# Mutating a nanobody against a flavin reductase like protein

A methionine sits on a helix of the target, a flavin reductase like domain-containing protein from Micrococcales, its nonpolar side chain flanked by an aspartate and a glutamate. A nanobody (VHH) was modelled against this helix and the nearby loops.

Target sequence: MTLNDEMVAPVHQQQLVSQEAFRGAMGAIPTPVSIVTTALGAPHGTTVSAFASLSLDPPMVLVSLQDNSDLLEMIRQTKRFGLNVLAYNQGDIAATFAQRGIDRFAQVDWQMDHGSPRLAGVASWTACRVADFVTAGDHVIVTGLVESAFDVDIAGLVYQHRRFGHFTPTEPAP

Starting nanobody: DVQLQASGGGSVQAGGSLRLSCVASQNITEFALLGWYRQVPGSQRERVALIVGDRINYAGSVEGRFTISRDNAKNSIYLQMNNLKPEDSAVYYCRALNYLDYWGQGTQVTVSS

A model of the two together, with the target as the first chain:
Amino acid sequence: MTLNDEMVAPVHQQQLVSQEAFRGAMGAIPTPVSIVTTALGAPHGTTVSAFASLSLDPPMVLVSLQDNSDLLEMIRQTKRFGLNVLAYNQGDIAATFAQRGIDRFAQVDWQMDHGSPRLAGVASWTACRVADFVTAGDHVIVTGLVESAFDVDIAGLVYQHRRFGHFTPTEPAP
Amino acid sequence: DVQLQASGGGSVQAGGSLRLSCVASQNITEFALLGWYRQVPGSQRERVALIVGDRINYAGSVEGRFTISRDNAKNSIYLQMNNLKPEDSAVYYCRALNYLDYWGQGTQVTVSS
Repeated sequence: MTLNDEMVAPVHQQQLVSQEAFRGAMGAIPTPVSIVTTALGAPHGTTVSAFASLSLDPPMVLVSLQDNSDLLEMIRQTKRFGLNVLAYNQGDIAATFAQRGIDRFAQVDWQMDHGSPRLAGVASWTACRVADFVTAGDHVIVTGLVESAFDVDIAGLVYQHRRFGHFTPTEPAP
Repeated sequence: DVQLQASGGGSVQAGGSLRLSCVASQNITEFALLGWYRQVPGSQRERVALIVGDRINYAGSVEGRFTISRDNAKNSIYLQMNNLKPEDSAVYYCRALNYLDYWGQGTQVTVSS
């Protein structure tokens, strides 16, 4: 009786979703776009969409970086990072900070703010001190205590279905 | 313009040792990240050992067997490779990163069983 053997497979040998199906599901999520920055001799930064608010008390965020990320290794040294959430008109900045082999910071205006590089014109800025590093799969979650923050009333850059777009409210502003 | 010249590769029996050298054309203290990477044909280049500020990081597969070091006076970084295994066979590249990313041309390491 071969039909029933598949129904009793041990949980630890469970099937996971295919990478193709997973990428499809994640690509359907409208995702904010940021540049995560740190400074070690010079400014460094990379384009990151895997970030979120983590805690209100104390104020914390998280960012998720590949375990082989150069930026991650620099943040391990600096223990600081900036989260620069891009505005709707900053798709070129998102592309620039995803490229290798170029001087990314030569193409944007920026300044140091609470120990990390802040890009000009961003929709939101949070200056963070590292709280913890948590390994999960092929990534490391970096948690940050937020020491300074501001936002601007401007539409954020969004990425969905491999295309850039922006937030458009469905209701008028209050 | 930064030049990185890697050397010291070669053929060695399993259990043997090699020392790789990489000489930079400018002061290596100007780089945030210095390191060695390796690549087997058909695979992506993988991290072997890094110096990042005061920190040293090793891939798990080489920890305890390989040692990265630097000599600022000679503008050089080194990789001492001990107890070599056949799976260590690859082209080894040195790397230096500040706001620009510089790579050496590579040196072949071949470990026979």

All structures and outcomes here were computed, and none was measured. Numbering runs sequentially along each chain rather than by an antibody scheme. The starting nanobody served as the first running best.

## 1. Val52 to Leu

Val52, in the binder's CDR2, packed against target Glu73 and Met74. With Leu there, predicted engagement with the target faded sharply. The design could not be placed reliably, which suggested that the space against the helix suited a short, branched side chain better than a longer one.

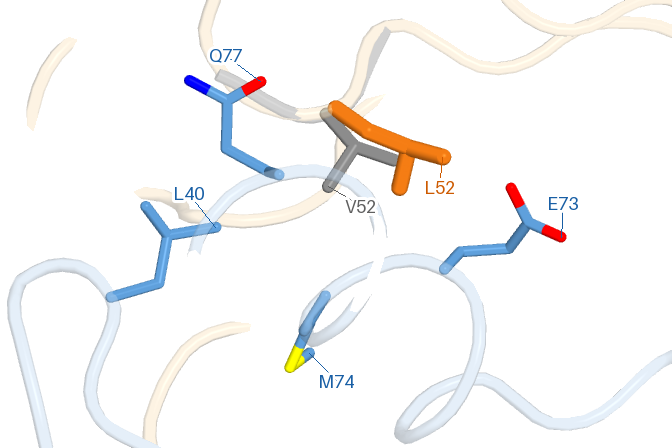
Val52 to Leu, overlaid on the earlier pose near target Glu73 and Met74, with the old side chain gray, the new one orange and target residues blue. These views use one predicted model apiece and draw its polar contacts as dashes; a bond that most other predictions lack is treated as absent in the text.

## 2. Arg95 to Leu

Arg95, in the binder's CDR3, formed a salt bridge with target Asp70 while lying close to the like charge of target Arg100. The Leu variant was predicted to be a much weaker binder than the running best. No dependable pose emerged. Losing the salt bridge probably cost more than relieving the repulsion could repay.

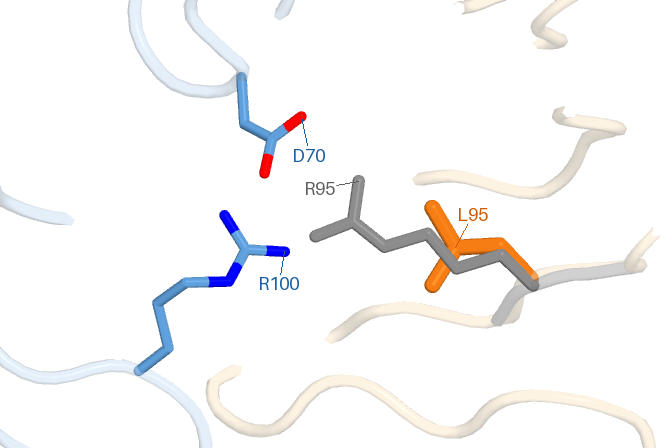
Arg95 to Leu, overlaid on the earlier pose, with target Asp70 and Arg100.

## 3. Leu33 to Ser

Leu33, in the binder's CDR1, rested against target Asp70. For the Ser variant, predicted affinity declined steeply. Its position on the target was uncertain, but the small, polar serine probably offered too little surface to replace leucine's packing.

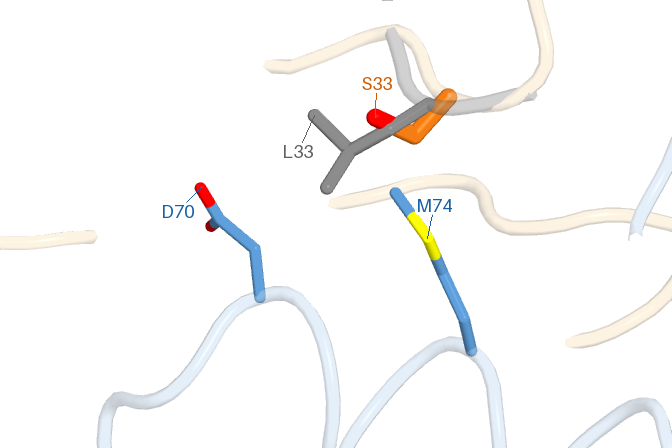
Leu33 to Ser, overlaid on the earlier pose, with target Asp70 and Met74.

## 4. Leu33 to Phe

The same binder leucine, resting on target Asp70, was changed to phenylalanine. Following this mutation, predicted binding was enhanced, and the design became the running best.

Phe33 kept the contact with Asp70 and also reached target Met74. Elsewhere, binder Arg47 gained packing against target Asn68 and binder Tyr99 against target Pro43, while binder Asn57 lost its hydrogen bond to target Glu73. Aromatic rings often pack well against methionine, which plausibly accounted for the gain.

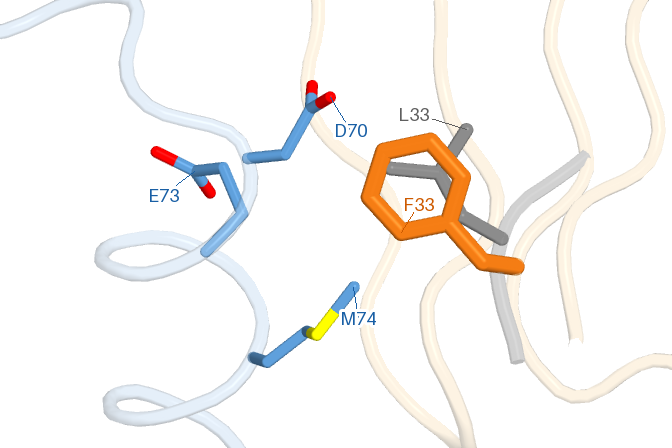
Leu33 to Phe, with target Asp70, Glu73 and Met74.

## 5. Tyr99 to Asp

Tyr99, in the binder's CDR3, lay against target Ala42, Pro43 and Asp103. The Asp variant's modelled engagement fell far below that of the running best. Asp99 gave up that packing and put a negative charge near Asp103, and binder Arg47 lost its contact with target Asn68. Repulsion and lost surface likely both contributed.

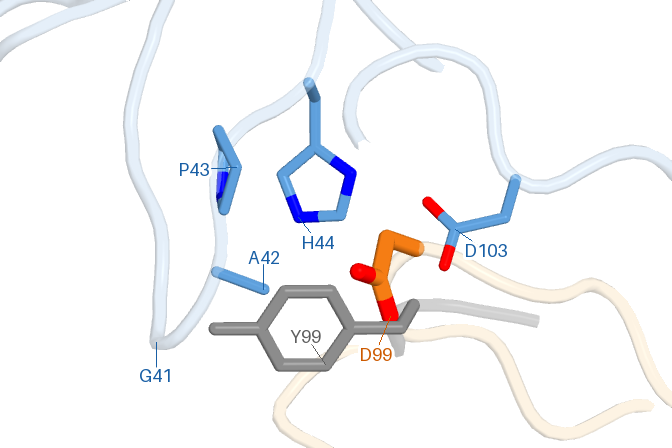
Tyr99 to Asp, with target Ala42, Pro43, His44 and Asp103.

## 6. Gly53 to Arg

Gly53, in the binder's CDR2, only grazed target Leu40 and Gln77. Built from the running best, the Arg variant was the weaker binder in the prediction. Arg53 packed against both residues, but binder Asp54 lost its backbone hydrogen bond to Gln77, and binder Arg47 came away from target Asn68. Fitting a large side chain here may have shifted the loop at a net cost.

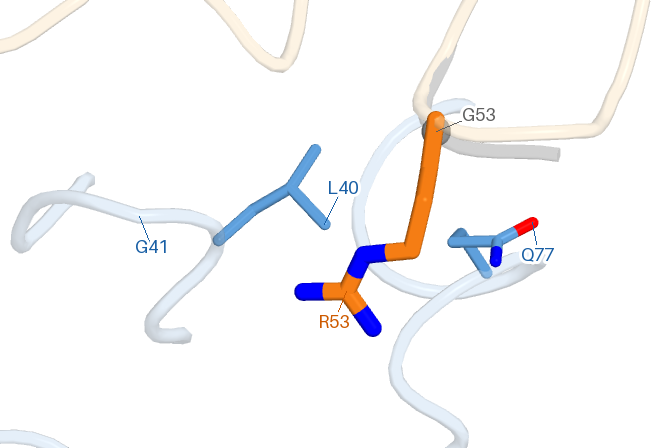
Gly53 to Arg, with target Leu40, Gly41 and Gln77.

## 7. Arg55 to Ile

Arg55, in the binder's CDR2, packed against target Arg76 and Gln77, despite sharing Arg76's positive charge. For the Ile variant, computed affinity declined greatly. The model found no trustworthy arrangement for the complex. Isoleucine removed the like charge, but perhaps lacked arginine's reach and flexibility.

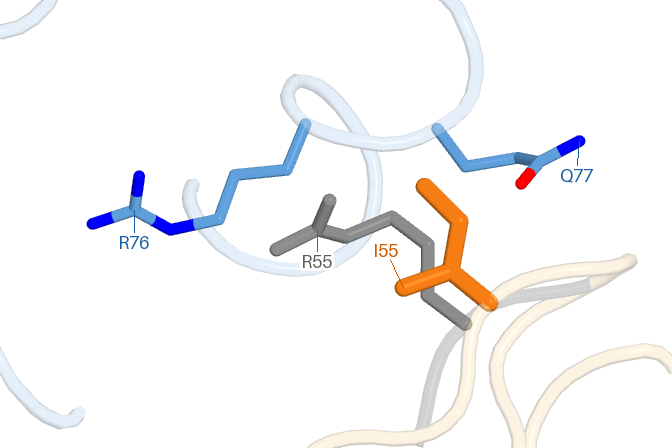
Arg55 to Ile, with target Arg76 and Gln77.

## 8. Arg55 to Glu

This design reversed the charge of binder Arg55, beside target Arg76 and Gln77. Following the mutation, predicted binding was greatly reduced. Glu55 touched Gln77 but formed no salt bridge with Arg76. The backbone hydrogen bond from binder Asp54 to Gln77 disappeared, as did binder Arg47's packing against target Asn68. An opposite charge apparently offered little without the geometry to pair.

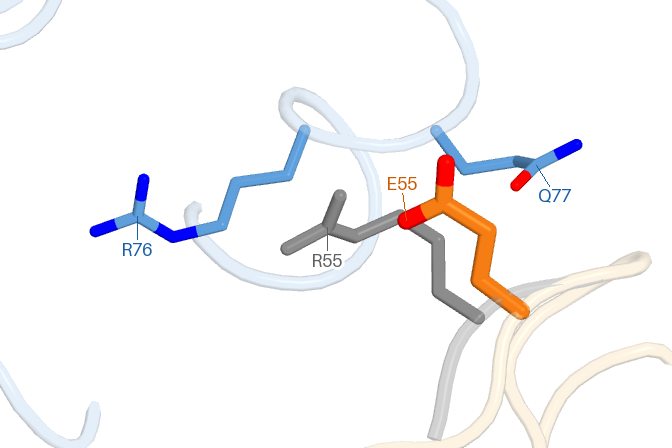
Arg55 to Glu, with target Arg76 and Gln77.

## 9. Arg55 to Tyr

An aromatic ring replaced binder Arg55 where it lay along target Arg76 and Gln77. The variant's predicted engagement faded sharply. Tyr55 still packed against both residues, although binder Arg47 lost its contact with target Asn68. These modest changes did not explain so large a drop.

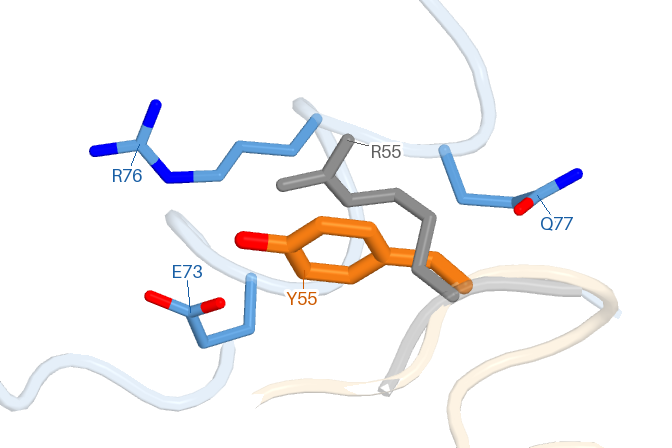
Arg55 to Tyr, with target Glu73, Arg76 and Gln77.

## 10. Tyr99 to Phe

This mutation removed the hydroxyl from binder Tyr99, which contacted target Ala42, Pro43 and Asp103. Compared with the running best, the variant was predicted to be by far the weaker binder. It had no reliable pose. A polar tip may matter near Asp103, although the tyrosine had shown no hydrogen bond to the target.

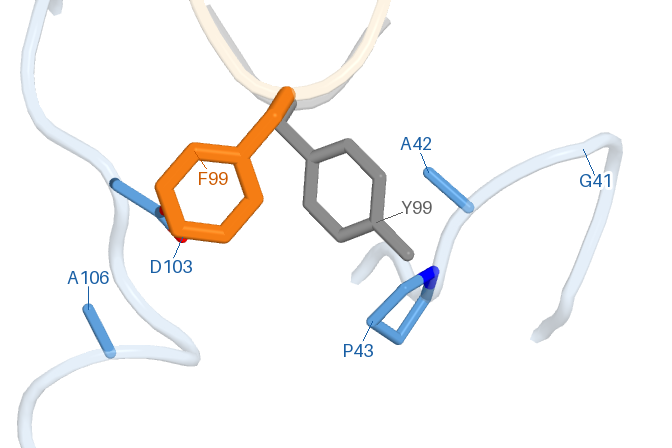
Tyr99 to Phe, overlaid on the earlier pose, with target Ala42, Pro43 and Asp103.

## 11. Leu97 to Tyr

Leu97, in the binder's CDR3, made a nonpolar contact with target Met74. For the Tyr variant, expected affinity declined steeply. How it would sit on the target remained unresolved. The longer, rigid ring may have crowded a spot that leucine fitted well.

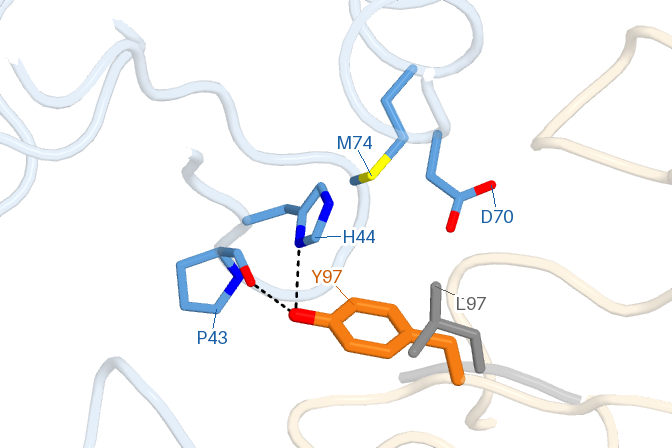
Leu97 to Tyr, with target Pro43, His44, Asp70 and Met74.

## 12. Arg95 to Gly

Binder Arg95 still formed its salt bridge with target Asp70 in the running best. Following its mutation to glycine, modelled binding was severely reduced. The complex could not be predicted with confidence. As with leucine, the missing charge pair was the likely cause, and glycine may also have loosened the backbone.

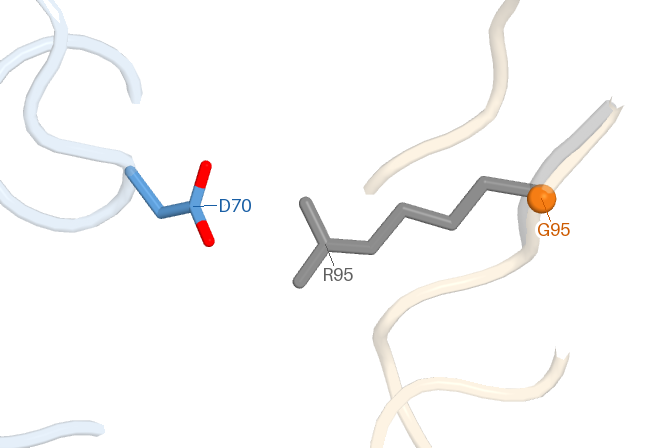
Arg95 to Gly, overlaid on the earlier pose, with target Asp70.

## 13. Tyr99 to Arg

Binder Tyr99, lying against target Ala42, Pro43 and Asp103, was changed to arginine. The variant's predicted engagement intensified, and it became the running best, with Phe33 carried along.

Arg99 preserved that packing, extended it to target Phe105 and formed a salt bridge with Asp103. Its long chain probably stood in for the ring while its positive tip complemented the acid. This reading also fitted the losses with the short, negative Asp and the nonpolar Phe.

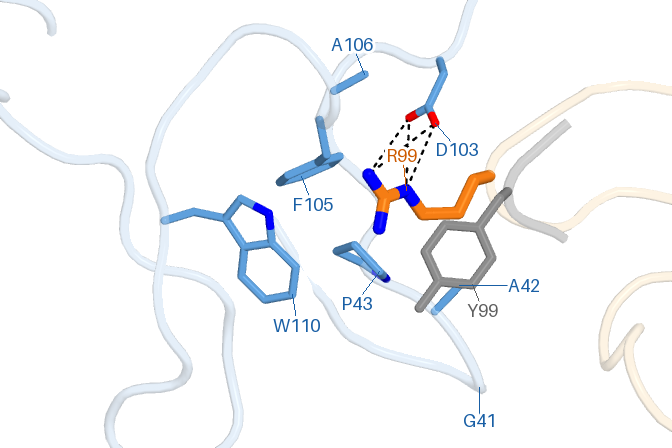
Tyr99 to Arg, with target Ala42, Pro43, Asp103 and Phe105.

## 14. Arg55 to Tyr

This mutation was repeated with Arg99 in place, binder Arg55 still lying against target Arg76 and Gln77. The variant was computed to be a much weaker binder than the running best. Tyr55 kept the packing and added a backbone hydrogen bond to Gln77. However, binder Arg47 lost its hydrogen bond to the backbone of target Asn68 and its salt bridge with target Asp70, which may have outweighed the local gain.

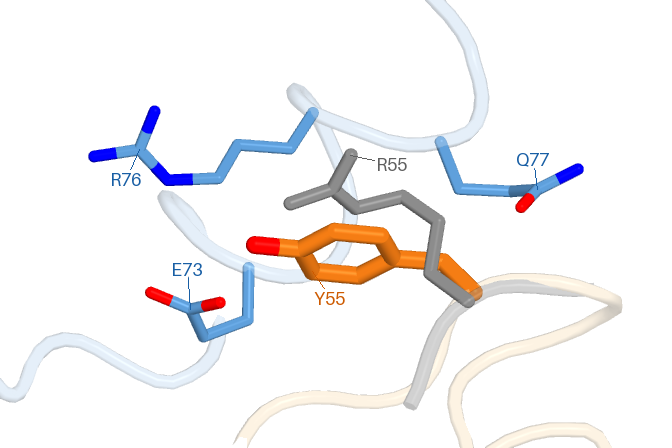
Arg55 to Tyr, with target Glu73, Arg76 and Gln77.

## 15. Arg95 to Ser

Serine replaced binder Arg95, the salt bridge partner of target Asp70. For this variant, predicted affinity declined sharply. No convincing pose was found. A short, neutral hydroxyl group apparently could not substitute for a long, charged side chain.

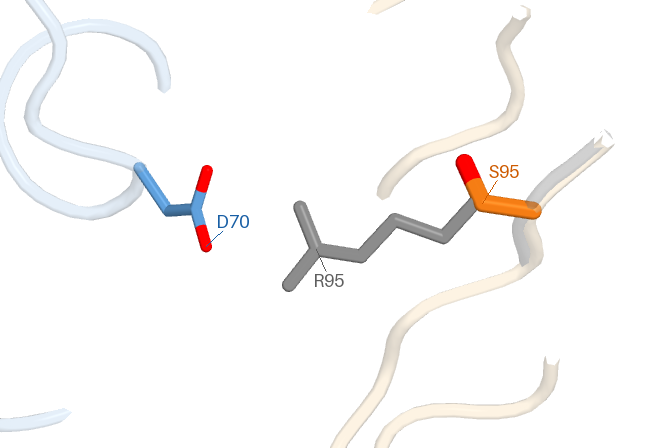
Arg95 to Ser, overlaid on the earlier pose, with target Asp70.

## 16. Val52 to Met

Binder Val52, tucked against target Glu73 and Met74, was changed to a flexible methionine. Following the mutation, computed binding was greatly reduced. The binder's placement was uncertain, as it had been with leucine. Both replacements were nonpolar, so size or shape seemed the likelier problem.

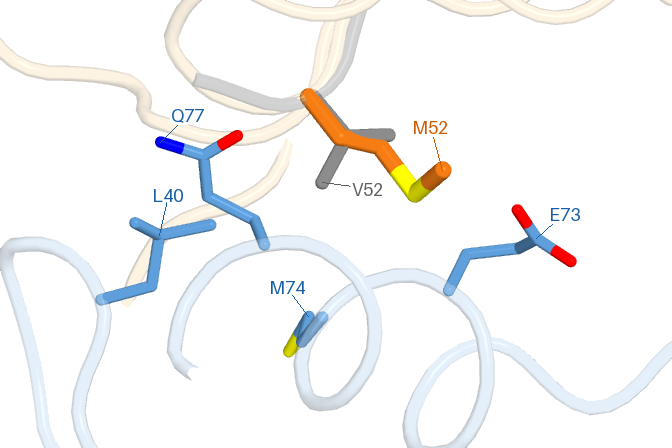
Val52 to Met, overlaid on the earlier pose, with target Leu40, Glu73, Met74 and Gln77.

## 17. Leu97 to Ser

In the running best, binder Leu97 packed against target Asp70 and Met74. The Ser variant's predicted engagement faded steeply. Ser97 made no lasting contact with the target, and binder Arg47 lost its salt bridge with Asp70. Together with the tyrosine result, this suggested a need for a nonpolar side chain of medium size.

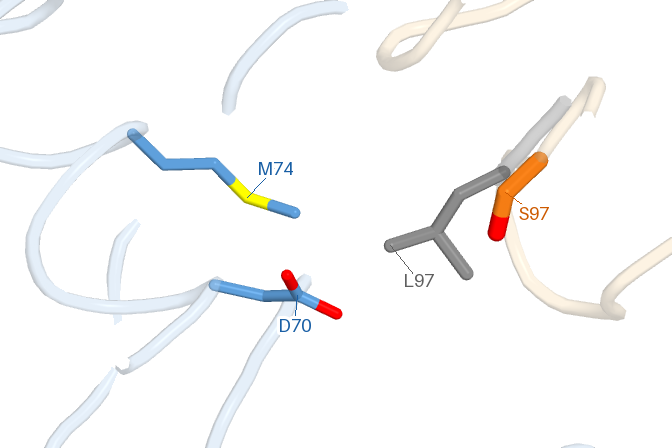
Leu97 to Ser, with target Asp70 and Met74.

## The final design

The best design overall was design 13, which carried Leu33 to Phe and Tyr99 to Arg. It was predicted to bind far better than the starting nanobody, and its interface was modelled with confidence.

Final sequence: DVQLQASGGGSVQAGGSLRLSCVASQNITEFAFLGWYRQVPGSQRERVALIVGDRINYAGSVEGRFTISRDNAKNSIYLQMNNLKPEDSAVYYCRALNRLDYWGQGTQVTVSS

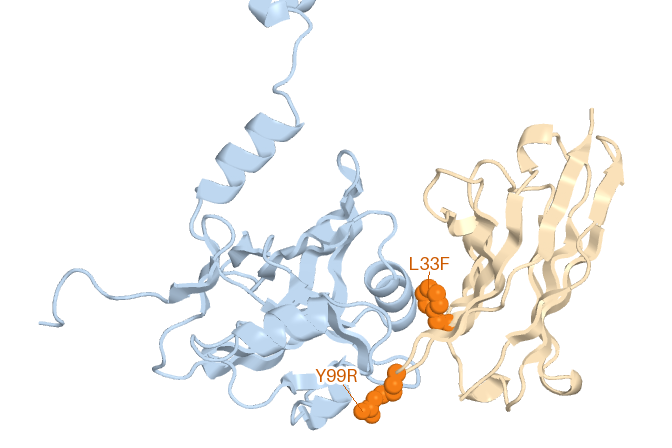
The final complex, with the target pale blue, the binder pale orange and the mutated side chains, Phe33 and Arg99, as orange spheres.

## What this target wants from a binder

The predictions favored closely fitted nonpolar side chains around target Met74: an aromatic ring at binder position 33, a compact valine at 52 and a leucine at 97. They also favored arginines facing the target's acids, with binder Arg95 paired to Asp70 and binder Arg99 to Asp103. Binder Arg55 was preferred to every replacement tried despite lying near target Arg76, for reasons the contacts left unclear.

Other contacts supported the final model but were never tested by mutation. The binder's framework Arg47 formed salt bridges with target Asp70 and Glu73, and its Asp54 made a backbone hydrogen bond to target Gln77. Binder Ala32 lay against target Leu40, and binder Leu100 against target Ile102 and Asp103.

On the binder, the predictions argued against serine at 33 or 97, extra bulk at 52, 53 or 97, loss of the arginine at 55 or 95, and an acidic or wholly nonpolar side chain at 99. What they favored was a mutation that kept a residue's existing packing and extended it with chemistry suited to a neighboring target side chain.